Nanobody recognition of a 5-formyltetrahydrofolate cyclo-ligase-like protein

The target is 5-formyltetrahydrofolate cyclo-ligase-like isoform X2 from Liolophura japonica.

Target sequence: MVKHSYLPLDCLCLRQNRRLSLSIIQVHKSLLSLAMLLKMPQYQQSRRVSVFLSMKDEIQTHKIMEDLFSSRKDCFIPQYSKAGMKMVRLDSTADYNSLPETRWKIKQPALDDVREDALDTGGLDLILMPGLGFTKRGLRLGRGKGYYDNYLRLCRKKGSNPLTIALAYSVQILDDIPMSESDVPVDHVLFADKSEMRQ

Starting nanobody, numbered sequentially like the target: EVQLVESGGGLVQPGGSLRLSCAASDYIFLLYVLGWYRQAPGKGREFVAAISSDGETEYADSVKGRFTISRDNSKNTVYLQMNSLRAEDTAVYYCAAFDYHIDEPDYWGQGTQVTVSS

In silico complex, binder last:
Amino acid sequence: MVKHSYLPLDCLCLRQNRRLSLSIIQVHKSLLSLAMLLKMPQYQQSRRVSVFLSMKDEIQTHKIMEDLFSSRKDCFIPQYSKAGMKMVRLDSTADYNSLPETRWKIKQPALDDVREDALDTGGLDLILMPGLGFTKRGLRLGRGKGYYDNYLRLCRKKGSNPLTIALAYSVQILDDIPMSESDVPVDHVLFADKSEMRQ
Amino acid sequence: EVQLVESGGGLVQPGGSLRLSCAASDYIFLLYVLGWYRQAPGKGREFVAAISSDGETEYADSVKGRFTISRDNSKNTVYLQMNSLRAEDTAVYYCAAFDYHIDEPDYWGQGTQVTVSS
Repeated sequence: MVKHSYLPLDCLCLRQNRRLSLSIIQVHKSLLSLAMLLKMPQYQQSRRVSVFLSMKDEIQTHKIMEDLFSSRKDCFIPQYSKAGMKMVRLDSTADYNSLPETRWKIKQPALDDVREDALDTGGLDLILMPGLGFTKRGLRLGRGKGYYDNYLRLCRKKGSNPLTIALAYSVQILDDIPMSESDVPVDHVLFADKSEMRQ
Repeated sequence: EVQLVESGGGLVQPGGSLRLSCAASDYIFLLYVLGWYRQAPGKGREFVAAISSDGETEYADSVKGRFTISRDNSKNTVYLQMNSLRAEDTAVYYCAAFDYHIDEPDYWGQGTQVTVSS
């Protein structure tokens, strides 16, 4: 078992994210990160994409989902259980609207809702990665449960190597994050930088 | 290291009040939904109340209007204010922590006894 040696930093980052999650500035910056993704050739060329269904304090992904459907890309979403996380097919906006919610208003398919599993039908080209914080180099601070790290290891075991992209608020960008041997860096981190916006 | 430490249980008369406390480690307090389950003698554990990290609350129907869950972020502590207690509220009360995505607790406290008796 790998022990996190940077728990105080984890706590500080979480508090900052909570303070800023309802800011109008954060909503505006998330739209800029979205625009960056949609122009990215690696996204445009992808066919089989997983997208996380956002919690309140995360980058909102519903517009990415809409773009996937309108571009006729295959959309996959997380399904969580005690056994881990699977990426299962989402067919349409109507399918999304019919998803049940957990007690905490988190949409996900019910465990007895049998859906196409991405790893059984060819794997994923691209995974949108959630996180509490990121470095520009791709280090990621997750919620500590390791769902995405475990999923990426499973992809590798099955011969799949999807591209990983994170969308981040600028306040989520940190100078450094400690990594263990089991942590998998994100290939690309997209965020709106104030200096870049002035150009 | 994960710790959930309950306190505040005891003996109370019907119609009385008690306040339970659950102190949690920084990691659990920040990342998990915290709540209370209870187990009466000879029965399974049942959901009582829970509170998310941003303050959203849920209650079992049997306790709505009588129990109030709250959190104090400066002390990493969750409280259950139990008013208008009844004999059927007698149970061991467990603090629990669970993931937003899964409705089963990952972590449990050791429990605190609440007894409602005349």

All structures and binding changes described here are computed predictions, not measurements.

Variant 1. D99P + D106A alters CDR3 of the starting nanobody, which serves as the reference. Binder Asp99 grazes target Lys145 and Tyr147, while binder Asp106 forms salt bridges with target Lys82 and Lys145. The variant is a much poorer predicted binder and has no reliable pose. Removing two carboxylates beside lysines may be costly, as may the backbone constraint of proline.

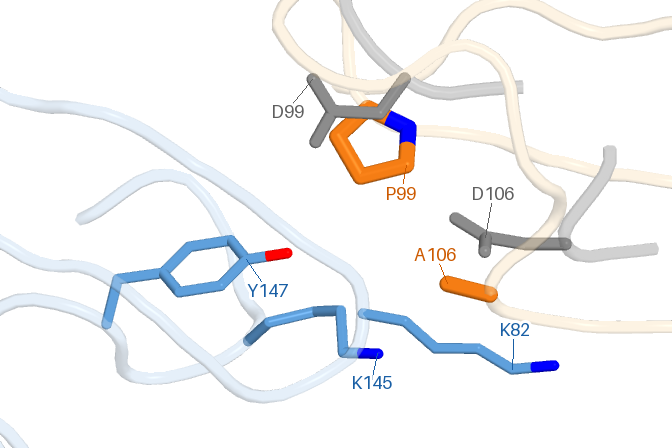
D99P and D106A near target Lys82, Lys145 and Tyr147, with old side chains gray, new ones orange and target residues blue. Here and below, any dashes link polar atoms that lie close in one sampled model; the discussion ignores those that don't recur across predictions.

Variant 2. In L30E + A50M + S53W, the outgoing Leu30 of CDR1 rests on target Cys11 and Leu14. In CDR2, Ala50 lies against target Trp104 and Ser53 just reaches target Arg18. Predicted binding weakens, and the complex cannot be placed with confidence. A charge on a nonpolar patch and added bulk in CDR2 are both plausible causes.

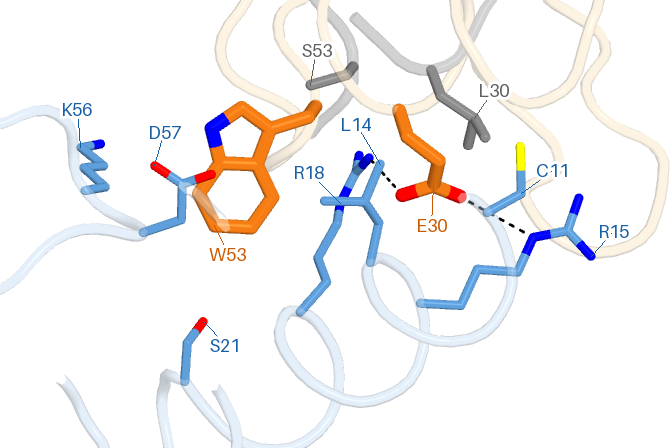
L30E and S53W with target Cys11, Leu14, Arg15 and Arg18.

Variant 3. Y27K + S52W + E56Y replaces CDR1 Tyr27, which contacts target Gly144 and hydrogen-bonds to its backbone, along with Ser52 and Glu56 of CDR2, both against target Trp104. The combination is predicted to weaken binding greatly. No dependable pose emerges, but two large rings may crowd the target's tryptophan, and the lysine would approach a positively charged loop.

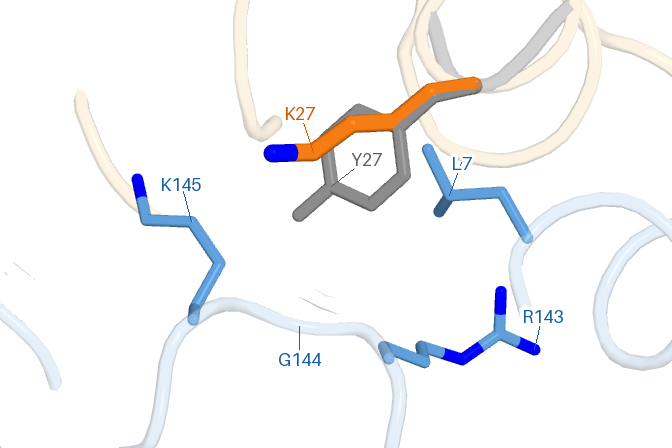
Y27K, overlaid on the reference pose, near target Arg143, Gly144 and Lys145.

Variant 4. Y100F removes the hydroxyl from a CDR3 tyrosine that packs against target Met55 and Trp104 and makes a backbone hydrogen bond to target Thr102. Predicted binding is essentially unchanged. Phenylalanine keeps these contacts and adds target Ile106 and Arg143, although binder Tyr27 leaves target Gly144. The hydroxyl appears dispensable.

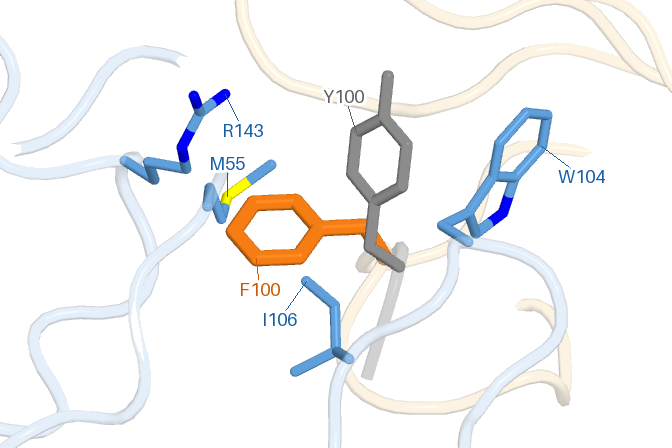
Y100F among target Met55, Trp104, Ile106 and Arg143.

Variant 5. Y27Q + A50K + S52W changes the binder tyrosine at target Gly144 and two small CDR2 residues that lie against target Trp104. The result is a far poorer predicted binder, without a trustworthy pose. As in variant 3, the loss of Tyr27 accompanies a tryptophan at position 52, so either could be responsible. Lys50 may also be too long and too polar for its site.

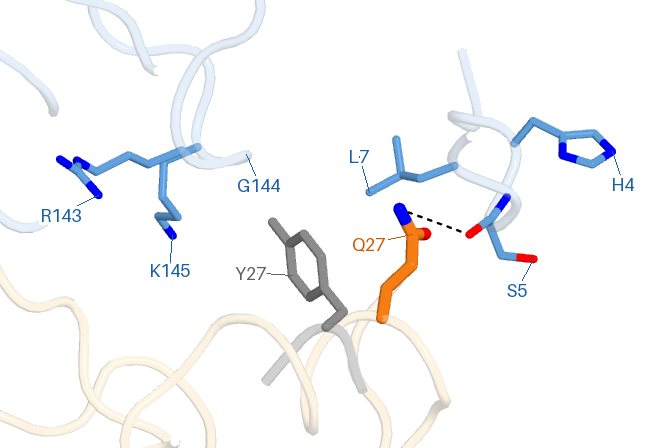
Y27Q near target His4, Arg143, Gly144 and Lys145.

Variant 6. I51L + P105G involves two marginal contacts, those of CDR2 Ile51 with target Trp104 and CDR3 Pro105 with target Lys82. The pair is predicted to weaken binding, and the pose becomes uncertain. Such slight contacts do not explain the loss. One possibility is that glycine makes CDR3 too flexible.

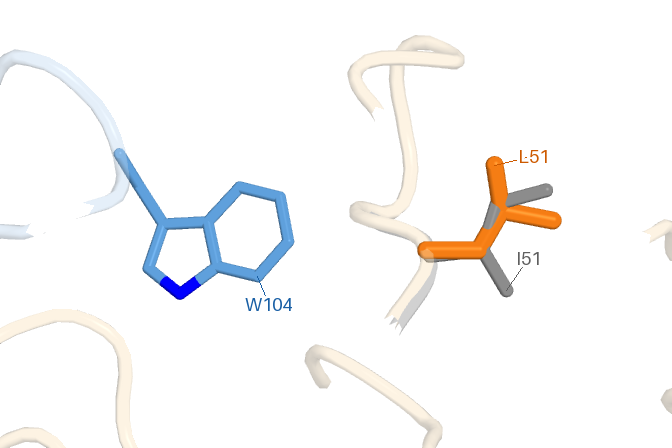
I51L, overlaid on the reference pose, beside target Trp104.

Variant 7. E56K + E58F + Y100R replaces three binder residues around target Trp104. Glu58 also touches target Arg103, and Tyr100 also touches target Met55. Predicted binding stays about level. Binder Lys56 makes no lasting contact, while Phe58 keeps the tryptophan. Arg100 packs against target Met55, Trp104 and Ile106 despite the like charge of nearby Arg143, suggesting that its aliphatic stem can stand in for a ring.

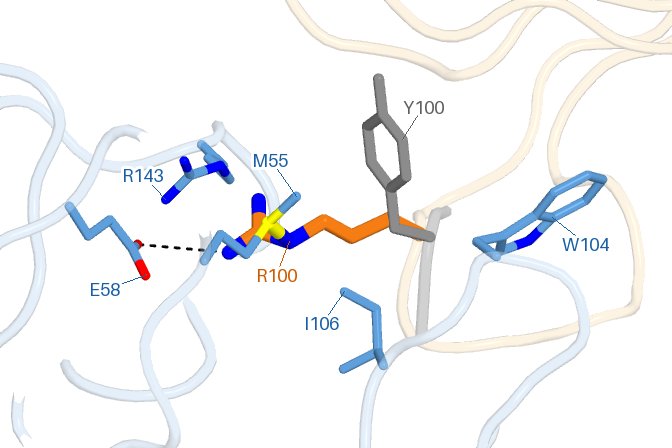
Y100R with target Met55, Trp104, Ile106 and Arg143.

Variant 8. I102L exchanges one isomer for another in CDR3, where the isoleucine lies on target Ser81 and Lys82. There is no appreciable change in predicted binding. Leucine retains both neighbors and reaches target Tyr80, while binder Tyr27 loses its packing on target Gly144. This site seems indifferent to where the side chain branches.

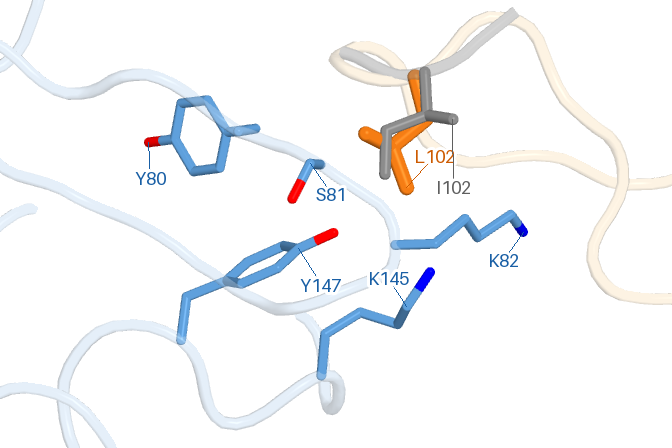
I102L beside target Tyr80, Ser81 and Lys82.

Variant 9. I51Q + E58Q + E104K changes binder Ile51, which skims target Trp104, and Glu58, which rests on target Arg103 and Trp104. It also changes CDR3 Glu104, which packs against target Lys82 and bonds to it through the backbone. The variant is predicted to bind about as well as the reference. Gln58 hydrogen-bonds to the backbone of target Arg103, and binder Asp99 settles on target Tyr147. These gains may offset the like charge of binder Lys104 near target Lys82 and the contacts lost by binder Tyr100.

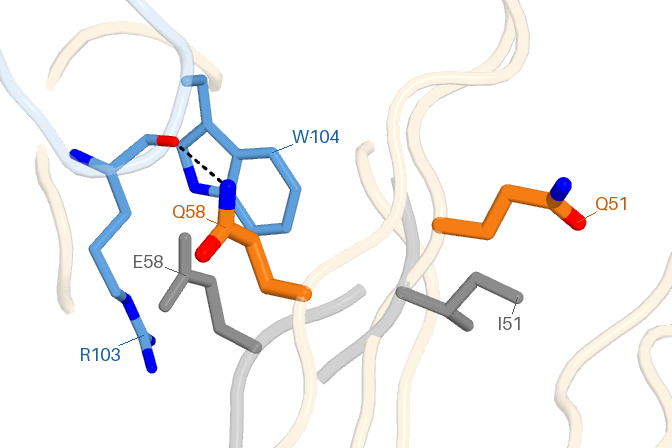
I51Q and E58Q near target Arg103 and Trp104.

Variant 10. Y27F + I51L + E58V removes the hydroxyl of the binder tyrosine bonded to target Gly144 and alters the two CDR2 positions near target Trp104. Predicted binding holds steady. Phe27 moves to target Val2 and His4, Leu51 has no stable contact, and Val58 keeps target Arg103 and Trp104. The hydrogen bond from position 27 thus seems replaceable. Since Leu51 is tolerated here, suspicion in variant 6 falls more on Gly105.

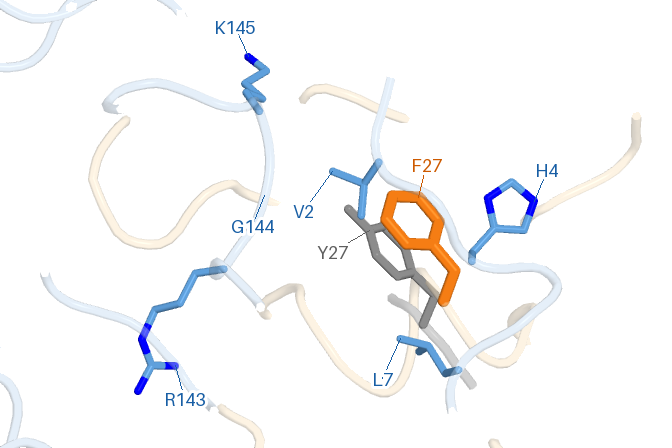
Y27F with target Val2, His4 and Gly144.

Variant 11. L31A shortens a CDR1 leucine that packs against target Leu14 and Arg143. This single mutation is predicted to strengthen binding greatly, and the variant becomes the reference. Alanine itself only brushes target Leu132 and Arg143, but other binder residues find new partners: Tyr27 packs on target Leu141 in place of Gly144, Tyr32 on Gly144, and Asp99 on Tyr147. The leucine probably held the loops away from the surface, so a side chain can make contacts and still obstruct a closer fit.

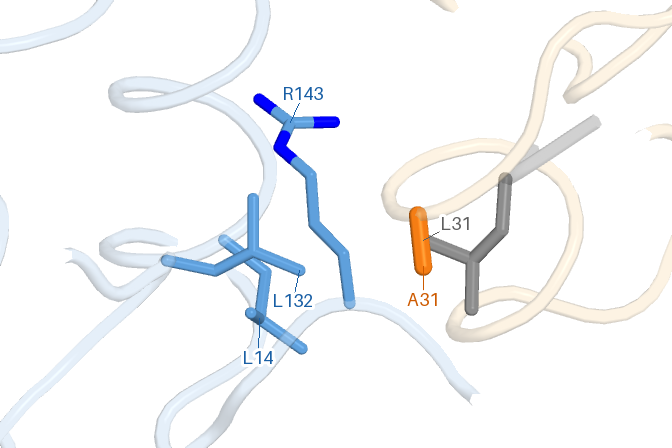
L31A beside target Leu14, Leu132 and Arg143.

Variant 12. L30Q + S53E is built on the L31A reference. Here binder Leu30 packs against target Leu14 and Leu132, with a backbone hydrogen bond to Arg143, and binder Ser53 lightly touches target Asp57 and Arg143. The variant is a poorer predicted binder. Gln30 keeps the backbone bond but trades target Leu132 for Arg15 and Arg18. Glu53 forms salt bridges with target Arg18 and Arg143, yet sits close to Asp57. The new ion pairs may not repay that repulsion and the loss of nonpolar packing.

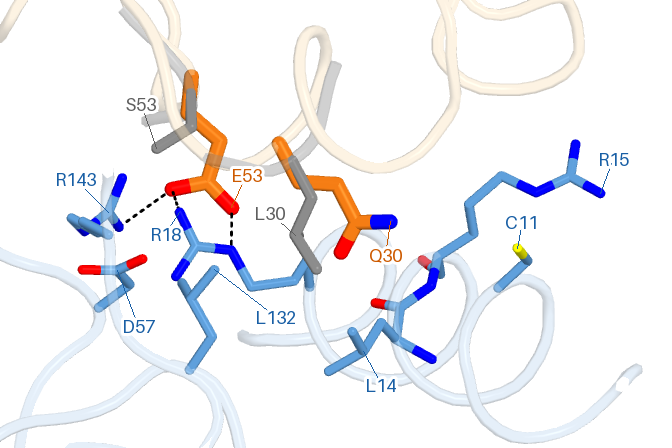
L30Q and S53E among target Leu14, Arg18, Asp57, Leu132 and Arg143.

Variant 13. E56I + H101F replaces CDR2 Glu56, now salt-bridged to target Lys56 and resting on Lys105. It also replaces CDR3 His101, which sits among target Tyr80, Ile106 and Tyr147 with a backbone hydrogen bond to Gln108. Predicted binding strengthens, and both mutations enter the reference. Ile56 packs against target Trp104 and Lys105, while Phe101 keeps the histidine's contacts and adds target Arg143. Binder Asp99 also pairs with target Lys145. Both new side chains plausibly suit their aromatic and aliphatic surroundings, though their contributions cannot be separated.

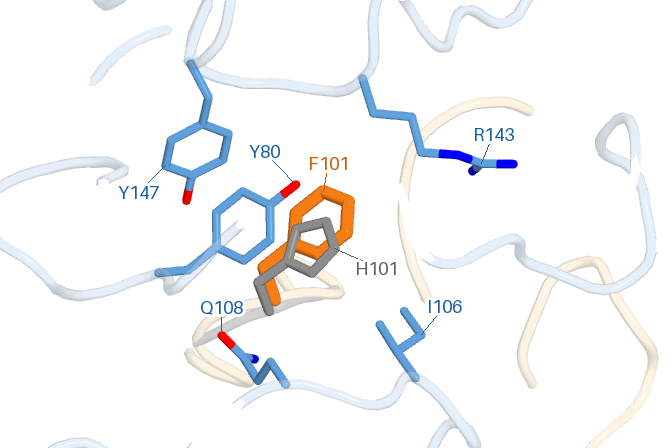
H101F among target Tyr80, Ile106, Gln108, Arg143 and Tyr147.

Variant 14. Y100F + P105V alters binder Tyr100, which now contacts target Met55, Trp104, Ile106 and Arg143, and Pro105, which has no persistent partner. The variant matches the reference in predicted binding. Phe100 loses only target Trp104, and Val105 stays clear of the target. Proline is apparently not required at position 105, where valine may restrain the backbone better than glycine does.

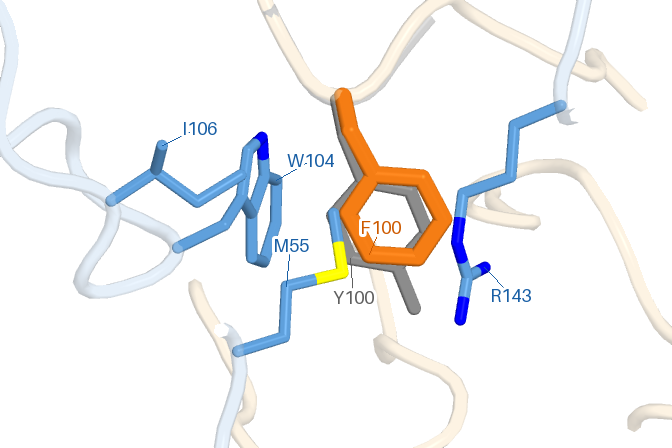
Y100F with target Met55, Trp104, Ile106 and Arg143.

Variant 15. L30I + E58K changes binder Leu30, currently against target Cys11 and Leu14, and Glu58, against target Arg103 and Trp104. Predicted binding is much the same, so the reference stands. Ile30 packs on target Cys11, Arg15 and Leu132 and preserves the backbone bond to Arg143. Lys58 retains both of the glutamate's partners despite the reversed charge, which suggests that this position works through packing.

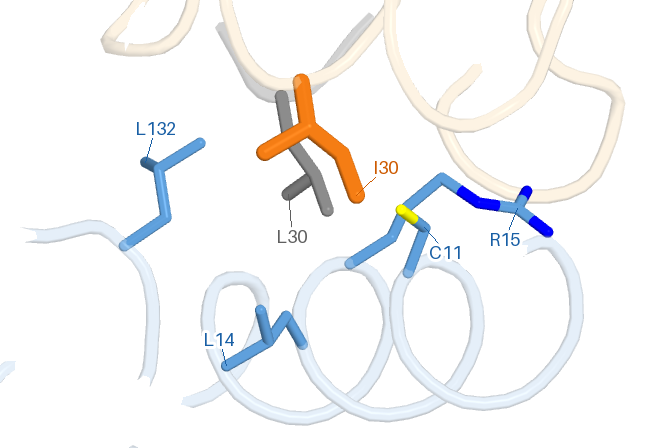
L30I near target Cys11, Leu14, Arg15 and Leu132.

Variant 16. L30I + E58K + F98I takes the same two mutations, facing target Leu14 and Trp104 respectively, and also replaces CDR3 Phe98, which only grazes target Arg103. The variant is a better predicted binder, and all three mutations pass into the reference. Ile30 lies on target Leu14, Arg18 and Leu132, Lys58 keeps its partners, and Ile98 has no steady target contact. Binder Asp106 packs on target Lys145 as Asp99 releases it. Comparison with variant 15 assigns the gain to F98I in this background. Direct contacts do not explain it, but the smaller residue may let CDR3 settle differently.

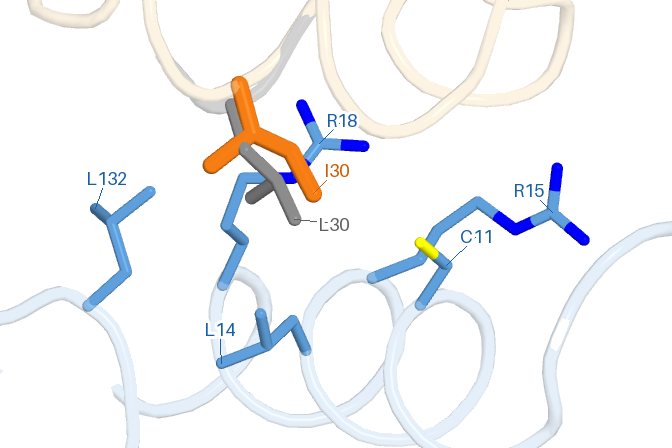
L30I near target Leu14, Arg18 and Leu132.

Variant 17. F29G + I30K + S52W replaces binder Phe29, which rests on target Arg18, Ile30 on the Leu14 and Leu132 patch, and Ser52 against target Trp104. Predicted binding weakens sharply. Gly29 loses contact, whereas Lys30 keeps the isoleucine's partners and hydrogen-bonds to the backbone of target Leu14. Trp52 makes only glancing contacts, and binder Ile56 comes away from target Trp104. Every variant carrying S52W fares much worse, which is consistent with crowding, although that mutation is never tested alone.

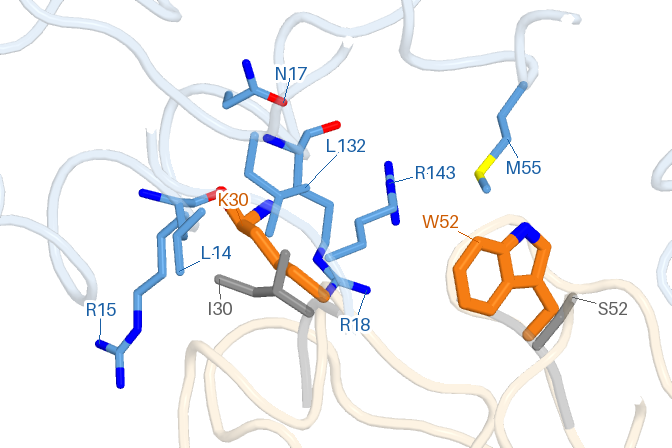
I30K and S52W with target Leu14, Arg18, Met55, Leu132 and Arg143.

Variant 18. Y32V + D99G + Y100F changes CDR1 Tyr32, lying on target Gly144, and CDR3 Asp99, which packs against and hydrogen-bonds to target Tyr147. The third residue, Tyr100, contacts target Met55 and Trp104. The variant is a much poorer predicted binder with no well-defined pose. Y100F is neutral in earlier backgrounds, so the likelier causes are the missing ring at position 32 and the loss of Asp99, which variant 1 also lacks.

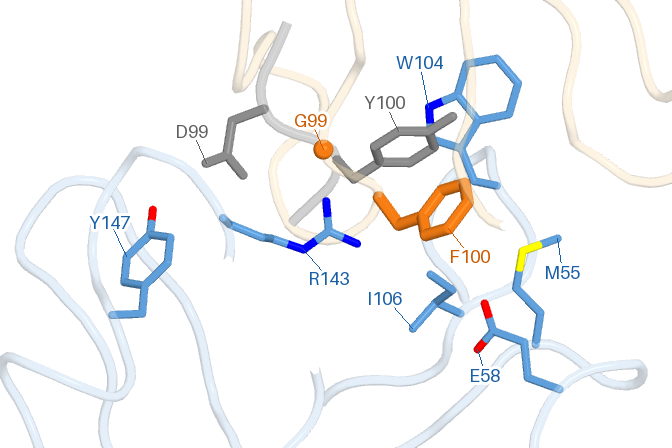
D99G and Y100F near target Met55, Trp104, Arg143 and Tyr147.

The best design overall is variant 16, which carries L30I + L31A + E56I + E58K + F98I + H101F. It is a far better predicted binder than the starting nanobody, and its interface is modelled with confidence.

Final sequence: EVQLVESGGGLVQPGGSLRLSCAASDYIFIAYVLGWYRQAPGKGREFVAAISSDGITKYADSVKGRFTISRDNSKNTVYLQMNSLRAEDTAVYYCAAIDYFIDEPDYWGQGTQVTVSS

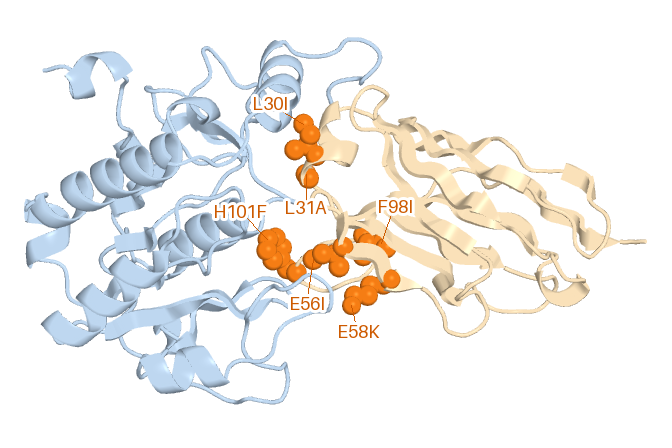
The whole final complex, with the target pale blue, the binder pale orange and the side chains that differ from the start as orange spheres.

The predictions favor a binder whose CDR1 fits closely against the target loop from Gly142 to Lys145. The clearest preference is for a small residue at binder position 31, where alanine far outperforms leucine. Beside it, leucine or isoleucine at position 30 suits target Leu14 and Leu132, and the tyrosines at positions 27 and 32 lie along the loop, with phenylalanine tolerated at 27.

Around target Trp104, the favored designs keep small residues at binder positions 50 and 52 and carry isoleucine at 56, while position 58 accepts charged, polar and nonpolar side chains. In CDR3 they place a large side chain at 100 against target Met55, phenylalanine at 101 among target Tyr80, Ile106 and Tyr147, and an aliphatic residue at 102. Isoleucine is preferred to phenylalanine at 98. Asp99 bonds to target Tyr147, and the acidic residues at 103, 104 and 106 meet target Arg103, Lys82 and Lys145, although the charge at 104 appears optional.

The changes to avoid are known only from combined mutations and are therefore less certain. They are bulk at binder positions 50 and 52, polar or charged residues at 30, loss of the rings at 27, 29 and 32, proline or glycine at 99, and glycine at 105. On this target, predicted binding appears to respond more to close fit and nonpolar packing than to added salt bridges.